Student: The target is the yippee-like protein from Trypanozoon: MVQRIRVLHCGVDSYGCGHCGAYFCDKSDVISRNFNGKFGKAYLVSRCFNFYFGPAEEKELMTGKHIVRDAFCSNCDSYFGWTYDFAYEDKERYKVSRFVVERQLLQAIAAGPAAGS

The starting antibody Fv is: VH: DVQLQESGPSLVKPSQTLSLTCSVTGDSITGRSWSWIRKFPGNRLEYMGYVNARGETSYNPSLKSRISITRDTSKNQYYLDLNSVTTEDTATYYCANNRLDYWGQGTLVTVSA VL: DIVLTQSPATLSVTPGNSVSLSCRASQSVSILLHWYQQKSHESPRLLIKYASVLESGIPSRFSGSGSGTDFTLSINSVETEDFGMYFCQQNKNNKYTFGGGTKLEIK

Computed backbone of the complex, before any changes:
């Protein structure tokens, strides 16, 4: 799950940890921008890198009961979102194994200059 | 709950290396990031740096190559070495988790001839 | 580097009154701004994280607001145990810095 070597982005527009800049996902990995977290707008994304999970917790969300885990930056320990381990409602199961990332806890990382600096 | 405690000398001579230990209980240091902070006379706080779960470090640029943060996972301890100290390094030194919500008691280190 | 400027440097207040402490960042830190209290002979204590989220165990008379460059810590109905130093701290882009502090003293 957590890689031995830090995963680096490959010159595409991406999101990273707002605290330390560790790469989390590409902007093209965003499935939906219609999510909300503790800090306002959040995104559902298909995959993340450079993270670890907190303990699984059962939570009653607006869309029903789920089992979730908080996600933390593997570089600096900062919370940035959560993942869905399980959704009790069938219509919510598309979220399982995907991440919700808190937009205000991210920074945008632009694709590098033409030289790939 | 996580508890941290600093230990080391309270007096260091100029040009020597200041070496401190942080002993961590209640969590494994291998799964988290751990930091050092100091408070100068006059109540100015300075974040010094951290070591992360992979053993990688990030240091305050003002400390340049003088600082080293290391760890010993078998003892559940991490360490601060600050080289070539001067009297301006006199401060209370704190260890803390990198979220800065758990802090040690702090240890005053005086740099004096 | 991101500089945090706290004002005022010293704030005298009669217990029971309310106060606000200011922290201004030299560039945007989004909501990645946190508030600490340090009483004499104690370690810093986290009060508010992410500009506005009250840390567990902190009395509800403390609150925080702001985003970007302008942040405020508010203490409603100050108690005698509240005197001490207050620091803001930001940790955007691996540039962890503290403000210079505000001393809250009882008038």
């Amino acid at each position: 799950m957590v890689q031995r070597i830090r995963v680096l982005h490959c010159g595409v527009d991406s999101y990273g940890c707002g605290h330390c800049g560790a790469y989390f996902c590409d902007k093209s990995d965003v499935i939906s921008r219609n999510f909300n977290g503790k800090f306002g707008k959040a995104y559902l994304v298909s995959r993340c890198f450079n993270f670890y999970f907190g303990p699984a917790e059962e939570k009653e969300l607006m869309t029903g009961k789920h089992i979730v885990r908080d996600a933390f930056c593997s570089n600096c320990d900062s919370y940035f979102g959560w993942t869905y381990d399980f959704a009790y409602e069938d219509k919510e199961r598309y979220k399982v194994s995907r991440f919700v990332v808190e937009r205000q806890l991210l920074q945008a990382i632009a694709a590098g200059p033409a030289a790939g600096s | 709950d996580v508890q941290l405690q600093e230990s080391g000398p309270s007096l260091v001579k100029p040009s020597q290396t200041l070496s401190l230990t942080c002993s961590v209980t209640g969590d494994s240091i291998t799964g988290r990031s751990w930091s050092w902070i100091r408070k100068f006379p006059g109540n100015r706080l300075e974040y010094m740096g951290y070591v992360n779960a992979r053993g990688e470090t990030s240091y305050n640029p003002s400390l340049k190559s003088r600082i080293s943060i290391t760890r010993d996972t078998s003892k559940n301890q991490y360490y601060l070495d600050l080289n070539s100290v001067t009297t301006e390094d006199t401060a209370t030194y704190y260890c803390a988790n990198n979220r800065l919500d758990y802090w040690g008691q702090g240890t005053l280190v005086t740099v004096s001839a | 580097d991101i500089v945090l400027t706290q004002s005022p440097a010293t704030l005298s207040v009669t217990p029971g009154n309310s106060v606000s402490l200011s922290c201004r960042a030299s560039q945007s830190v989004s909501i990645l701004l946190h508030w600490y209290q340090q009483k004499s002979h104690e370690s810093p204590r986290l009060l508010i994280k992410y500009a506005s989220v009250l840390e567990s165990g902190i009395p509800s008379r403390f609150s925080g607001s702001g985003s970007g460059t302008d942040f405020t810590l508010s203490i409603n109905s100050v108690e005698t145990e509240d005197f001490g130093m207050y620091f803001c701290q930001q940790n955007k882009n691996n540039k962890y810095t503290f403000g210079g502090g505000t001393k809250l003293e009882i008038k």

Tutor: All structures and binding outcomes here are computed, not measured.

Student: Numbering each chain sequentially, what does lysine in place of heavy Arg99, in CDR-H3, do?

Tutor: It is predicted to weaken binding. Arginine hydrogen-bonds to target Tyr52 and the Asp77 backbone while resting against Phe72 and Asp77. Lysine keeps the charge and packing but loses both bonds, suggesting that arginine's branched, donor-rich tip matters.

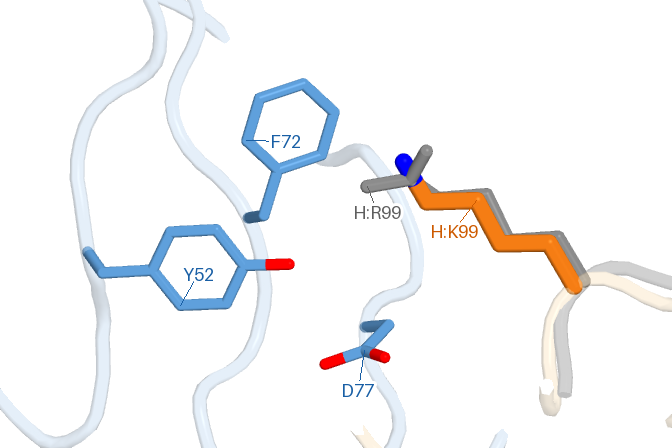
Lysine (orange) in place of heavy Arg99 (gray), with target Tyr52, Phe72 and Asp77 (blue). Only one of the repeated predictions is pictured each time, with dashes for its possible hydrogen bonds; the text follows the consensus of the predictions, so the two can differ.

Student: And phenylalanine in place of neighboring heavy Asn98?

Tutor: Computed binding goes down sharply. Asparagine hydrogen-bonds to the backbone of target Cys76, which a phenyl ring cannot do. Crowding may contribute, but the mutant's placement is too uncertain to tell.

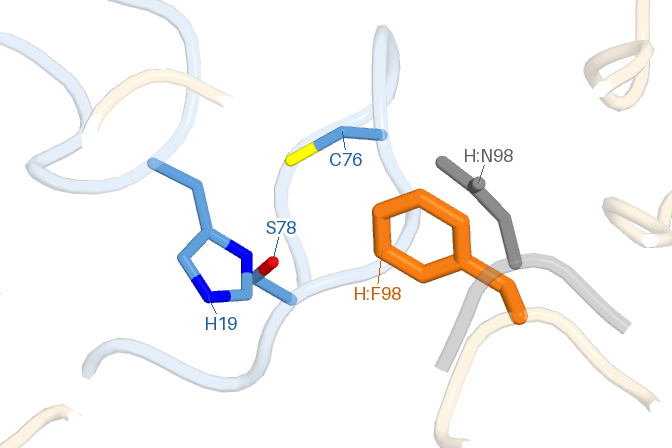
Phenylalanine in place of heavy Asn98, with target His19, Cys76 and Ser78.

Student: What about glutamine in place of light Asn91, in CDR-L3?

Tutor: Expected affinity hardly changes. The longer amide reaches target Ser78, and the bond to target His19 now comes from the residue's backbone. Meanwhile, light Asn93 loses its bond to target Gln107, so gains and losses may cancel. Asn91 stays.

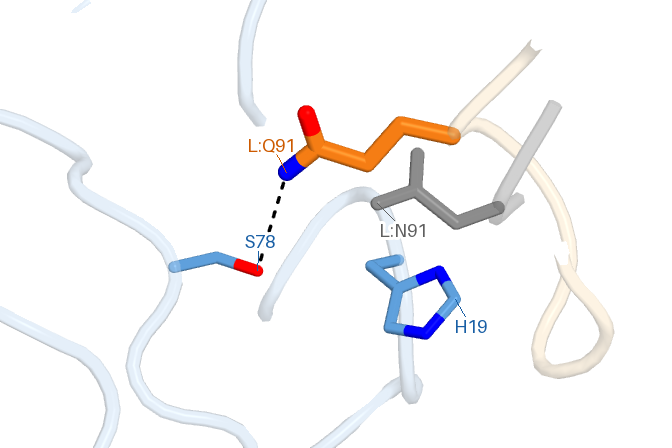
Glutamine in place of light Asn91, with target His19 and Ser78.

Student: In the same loop, arginine in place of light Asn93?

Tutor: Predicted binding stays about level. Asparagine pairs its backbone with those of target Gly18 and His19 and bonds to Gln107, whereas arginine only grazes His19. The contacts don't explain why this costs so little. The mutation is not kept.

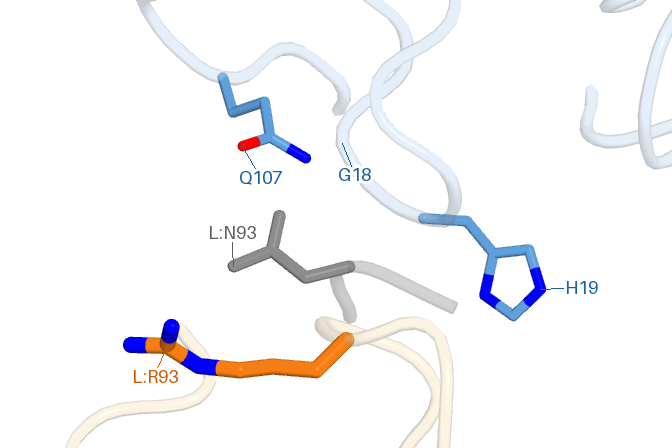
Arginine in place of light Asn93, with target Gly18, His19 and Gln107.

Student: How does a mutant fare with proline in place of heavy Gly31, in CDR-H1, and glycine in place of heavy Arg99?

Tutor: The pair is predicted to impair binding severely, so the start remains the running best. Glycine removes the side chain that engages target Tyr52, Phe72 and Asp77, and proline may constrain the loop beside Tyr52. Neither can be singled out, and the modelled arrangement is unreliable.

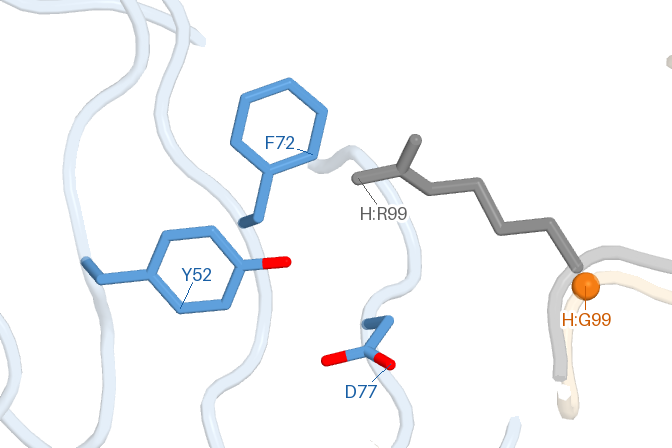
Glycine in place of heavy Arg99, with target Tyr52, Phe72 and Asp77.

Student: What of histidines in place of light Tyr50, in CDR-L2, and light Lys92, in CDR-L3?

Tutor: Together they leave computed binding much the same, and neither is retained. The smaller ring at 50 still lies against target Phe39 and Leu105 but loses His19. Position 92 only brushes target Gly18 and His19, as before.

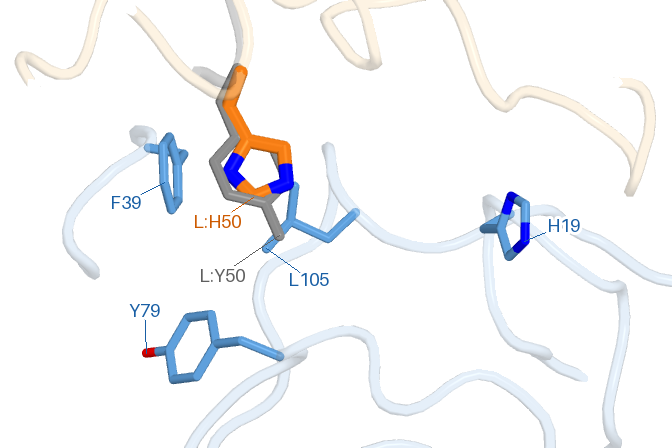
Histidine in place of light Tyr50, with target His19, Phe39, Tyr79 and Leu105.

Student: And tyrosine in place of light Lys92, alone?

Tutor: This is predicted to improve binding, and the mutant becomes the running best. Tyrosine keeps the faint contacts with target Gly18 and His19 and adds another with Gln107. Such glancing contacts don't clearly account for the gain.

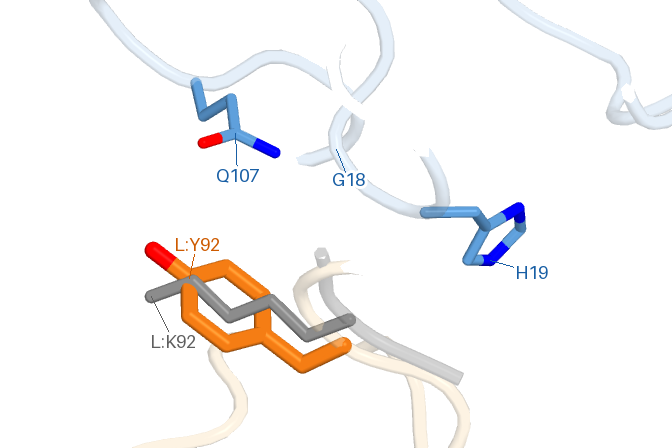
Tyrosine in place of light Lys92, with target Gly18, His19 and Gln107.

Student: Then leucine in place of that light Tyr92?

Tutor: It is expected to reduce affinity greatly, so tyrosine stays. Leucine still skims target Gly18 and His19 but no longer reaches Gln107. Hydrophobicity alone seems insufficient here, though the size of the drop is unexplained.

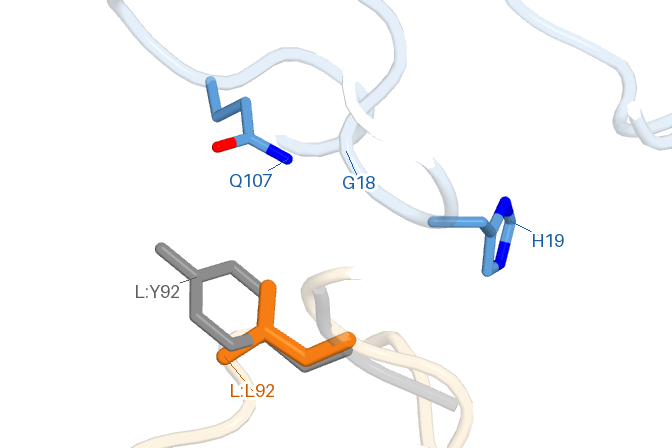
Leucine in place of light Tyr92, with target Gly18, His19 and Gln107.

Student: Further along CDR-L3, what does tryptophan in place of light Tyr96 do?

Tutor: Computed binding goes up, and tryptophan joins the running best. Tyrosine has no lasting target contact, while tryptophan nestles against target His19 and Cys76 and hydrogen-bonds to the His19 backbone. Its larger ring, carrying an NH donor, probably bridges a gap.

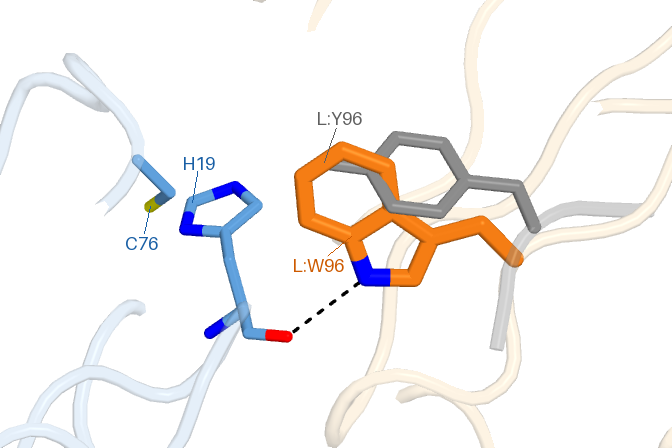
Tryptophan in place of light Tyr96, with target His19 and Cys76.

Student: What about glycine in place of light Ser30, in CDR-L1, with lysine in place of light Ser52, in CDR-L2?

Tutor: The combination is expected to enhance affinity, and both mutations carry forward. Yet Ser30's hydrogen bond to the backbone of target Gln104 disappears, and neither new residue touches the target consistently. The contacts offer no explanation, and either mutation, or both, could be responsible.

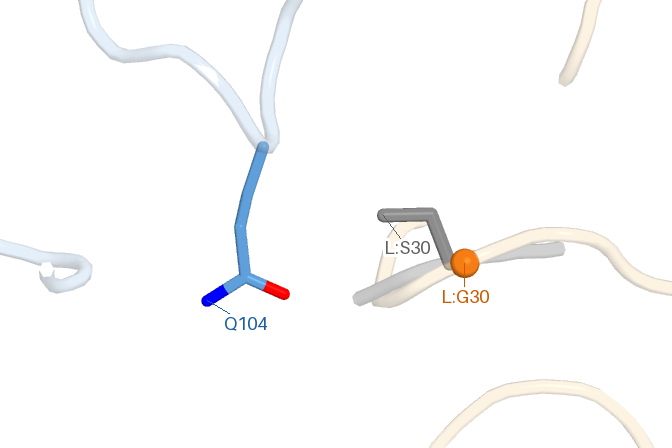
Glycine in place of light Ser30, with target Gln104.

Student: And phenylalanine in place of light Leu32, in CDR-L1?

Tutor: That is predicted to impair binding, so leucine remains. Both side chains sit against target Gly18 and His19, and the ring also reaches Leu105. Its rigid bulk may fit less comfortably despite the added contact.

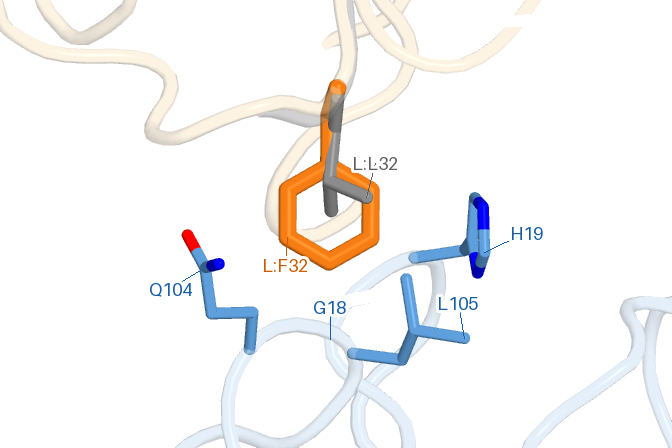
Phenylalanine in place of light Leu32, with target Gly18, His19, Gln104 and Leu105.

Student: How does arginine in place of light Tyr92 compare?

Tutor: Expected affinity is about equal, and the running best keeps tyrosine. Arginine brushes target Gly18 and His19 but, like leucine, misses Gln107. That contact alone therefore cannot explain this position's preferences.

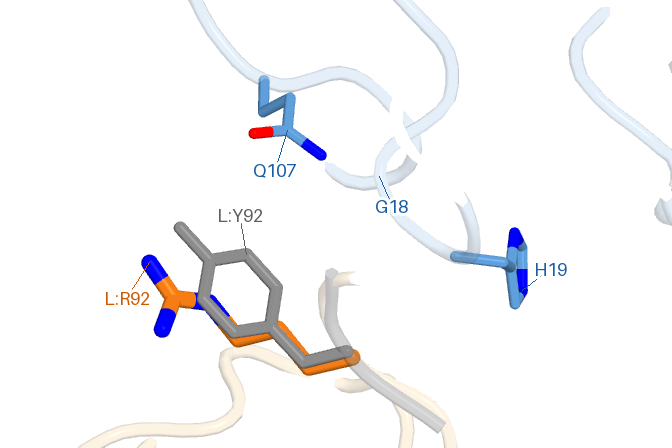
Arginine in place of light Tyr92, with target Gly18, His19 and Gln107.

Student: In CDR-L2, tyrosine in place of light Val53?

Tutor: Computed binding barely moves, so valine stays. Either residue leans on target Phe39, and the larger ring finds no additional steady partner.

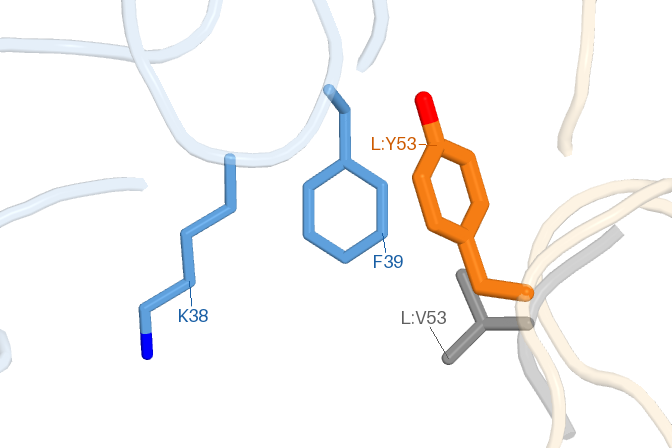
Tyrosine in place of light Val53, with target Lys38 and Phe39.

Student: What happens with asparagine in place of heavy Ser33, in CDR-H1?

Tutor: It is predicted to weaken binding greatly and is discarded. Asparagine preserves serine's contacts with target Asn75, Cys76 and Asp77, and also presses against Asp77. However, heavy Arg32 and Arg99 lose their packing there, and Arg32 also loses target Tyr52. The extra bulk may displace these neighbors.

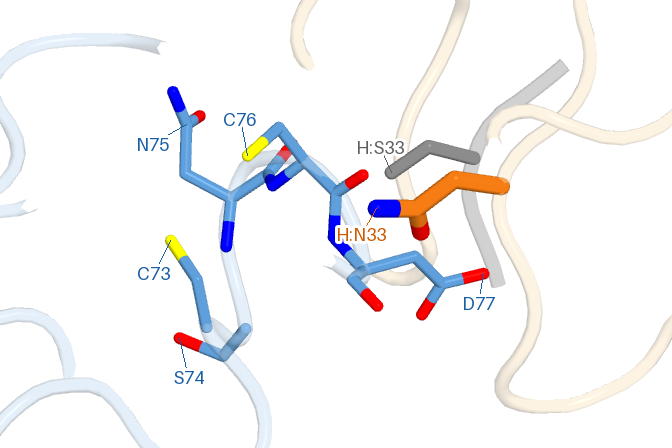
Asparagine in place of heavy Ser33, with target Cys73 through Asp77.

Student: And glycine in place of light Asn94, in CDR-L3?

Tutor: Predicted binding is essentially unchanged, and asparagine stays. Packing against target Cys20 goes, but the backbone bond to target His19, which needs no side chain, survives. New contacts from heavy Ser33 to target Asp77 and heavy Tyr50 to target Asn75 may compensate.

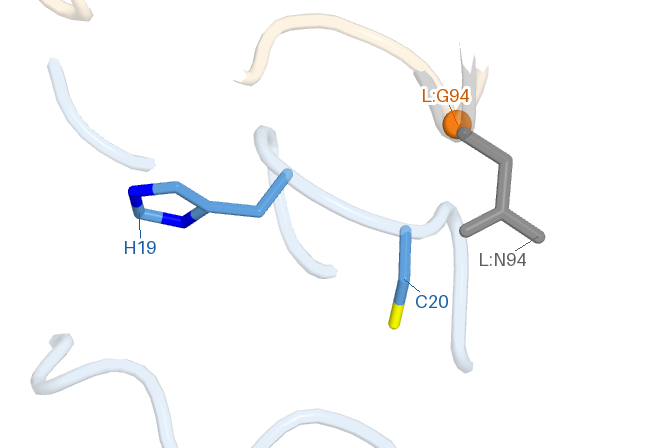
Glycine in place of light Asn94, with target His19 and Cys20.

Student: Which design is best overall?

Tutor: The one carrying light Gly30, Lys52, Tyr92 and Trp96, predicted to bind far more strongly than the start: VH: DVQLQESGPSLVKPSQTLSLTCSVTGDSITGRSWSWIRKFPGNRLEYMGYVNARGETSYNPSLKSRISITRDTSKNQYYLDLNSVTTEDTATYYCANNRLDYWGQGTLVTVSA VL: DIVLTQSPATLSVTPGNSVSLSCRASQSVGILLHWYQQKSHESPRLLIKYAKVLESGIPSRFSGSGSGTDFTLSINSVETEDFGMYFCQQNYNNKWTFGGGTKLEIK

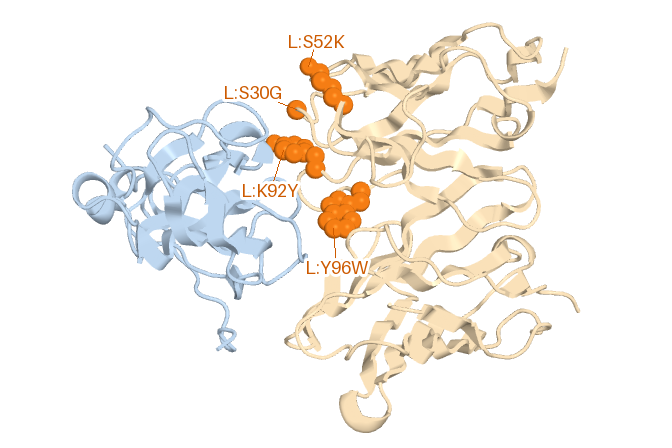
The final complex, with the target pale blue, the binder pale orange and the changed side chains as orange spheres.

Student: So what does this target want from a binder?

Tutor: Along the target's Asn75 to Asp77 loop, the predictions favor closely fitted hydrogen bonding from the heavy chain: a small serine at 33, asparagine at 98 and arginine at 99. Heavy Tyr50 and Asn52 also bond to target Asn75, and heavy Glu56 forms a salt bridge with target Arg6, though no mutant tests these.

Around target His19, they favor tryptophan at light 96, leucine at light 32, and tyrosine or arginine at light 92. Light Ile31, Tyr50 and Val53 cover target Phe39 with largely nonpolar surface. Light Gly30 and Lys52 are supported only as a pair, while light 53, 91, 93 and 94 tolerate the replacements tried.

The predictions argue against extra bulk at heavy 33, heavy 98 and light 32, against leucine at light 92, and against treating lysine as a substitute for heavy Arg99.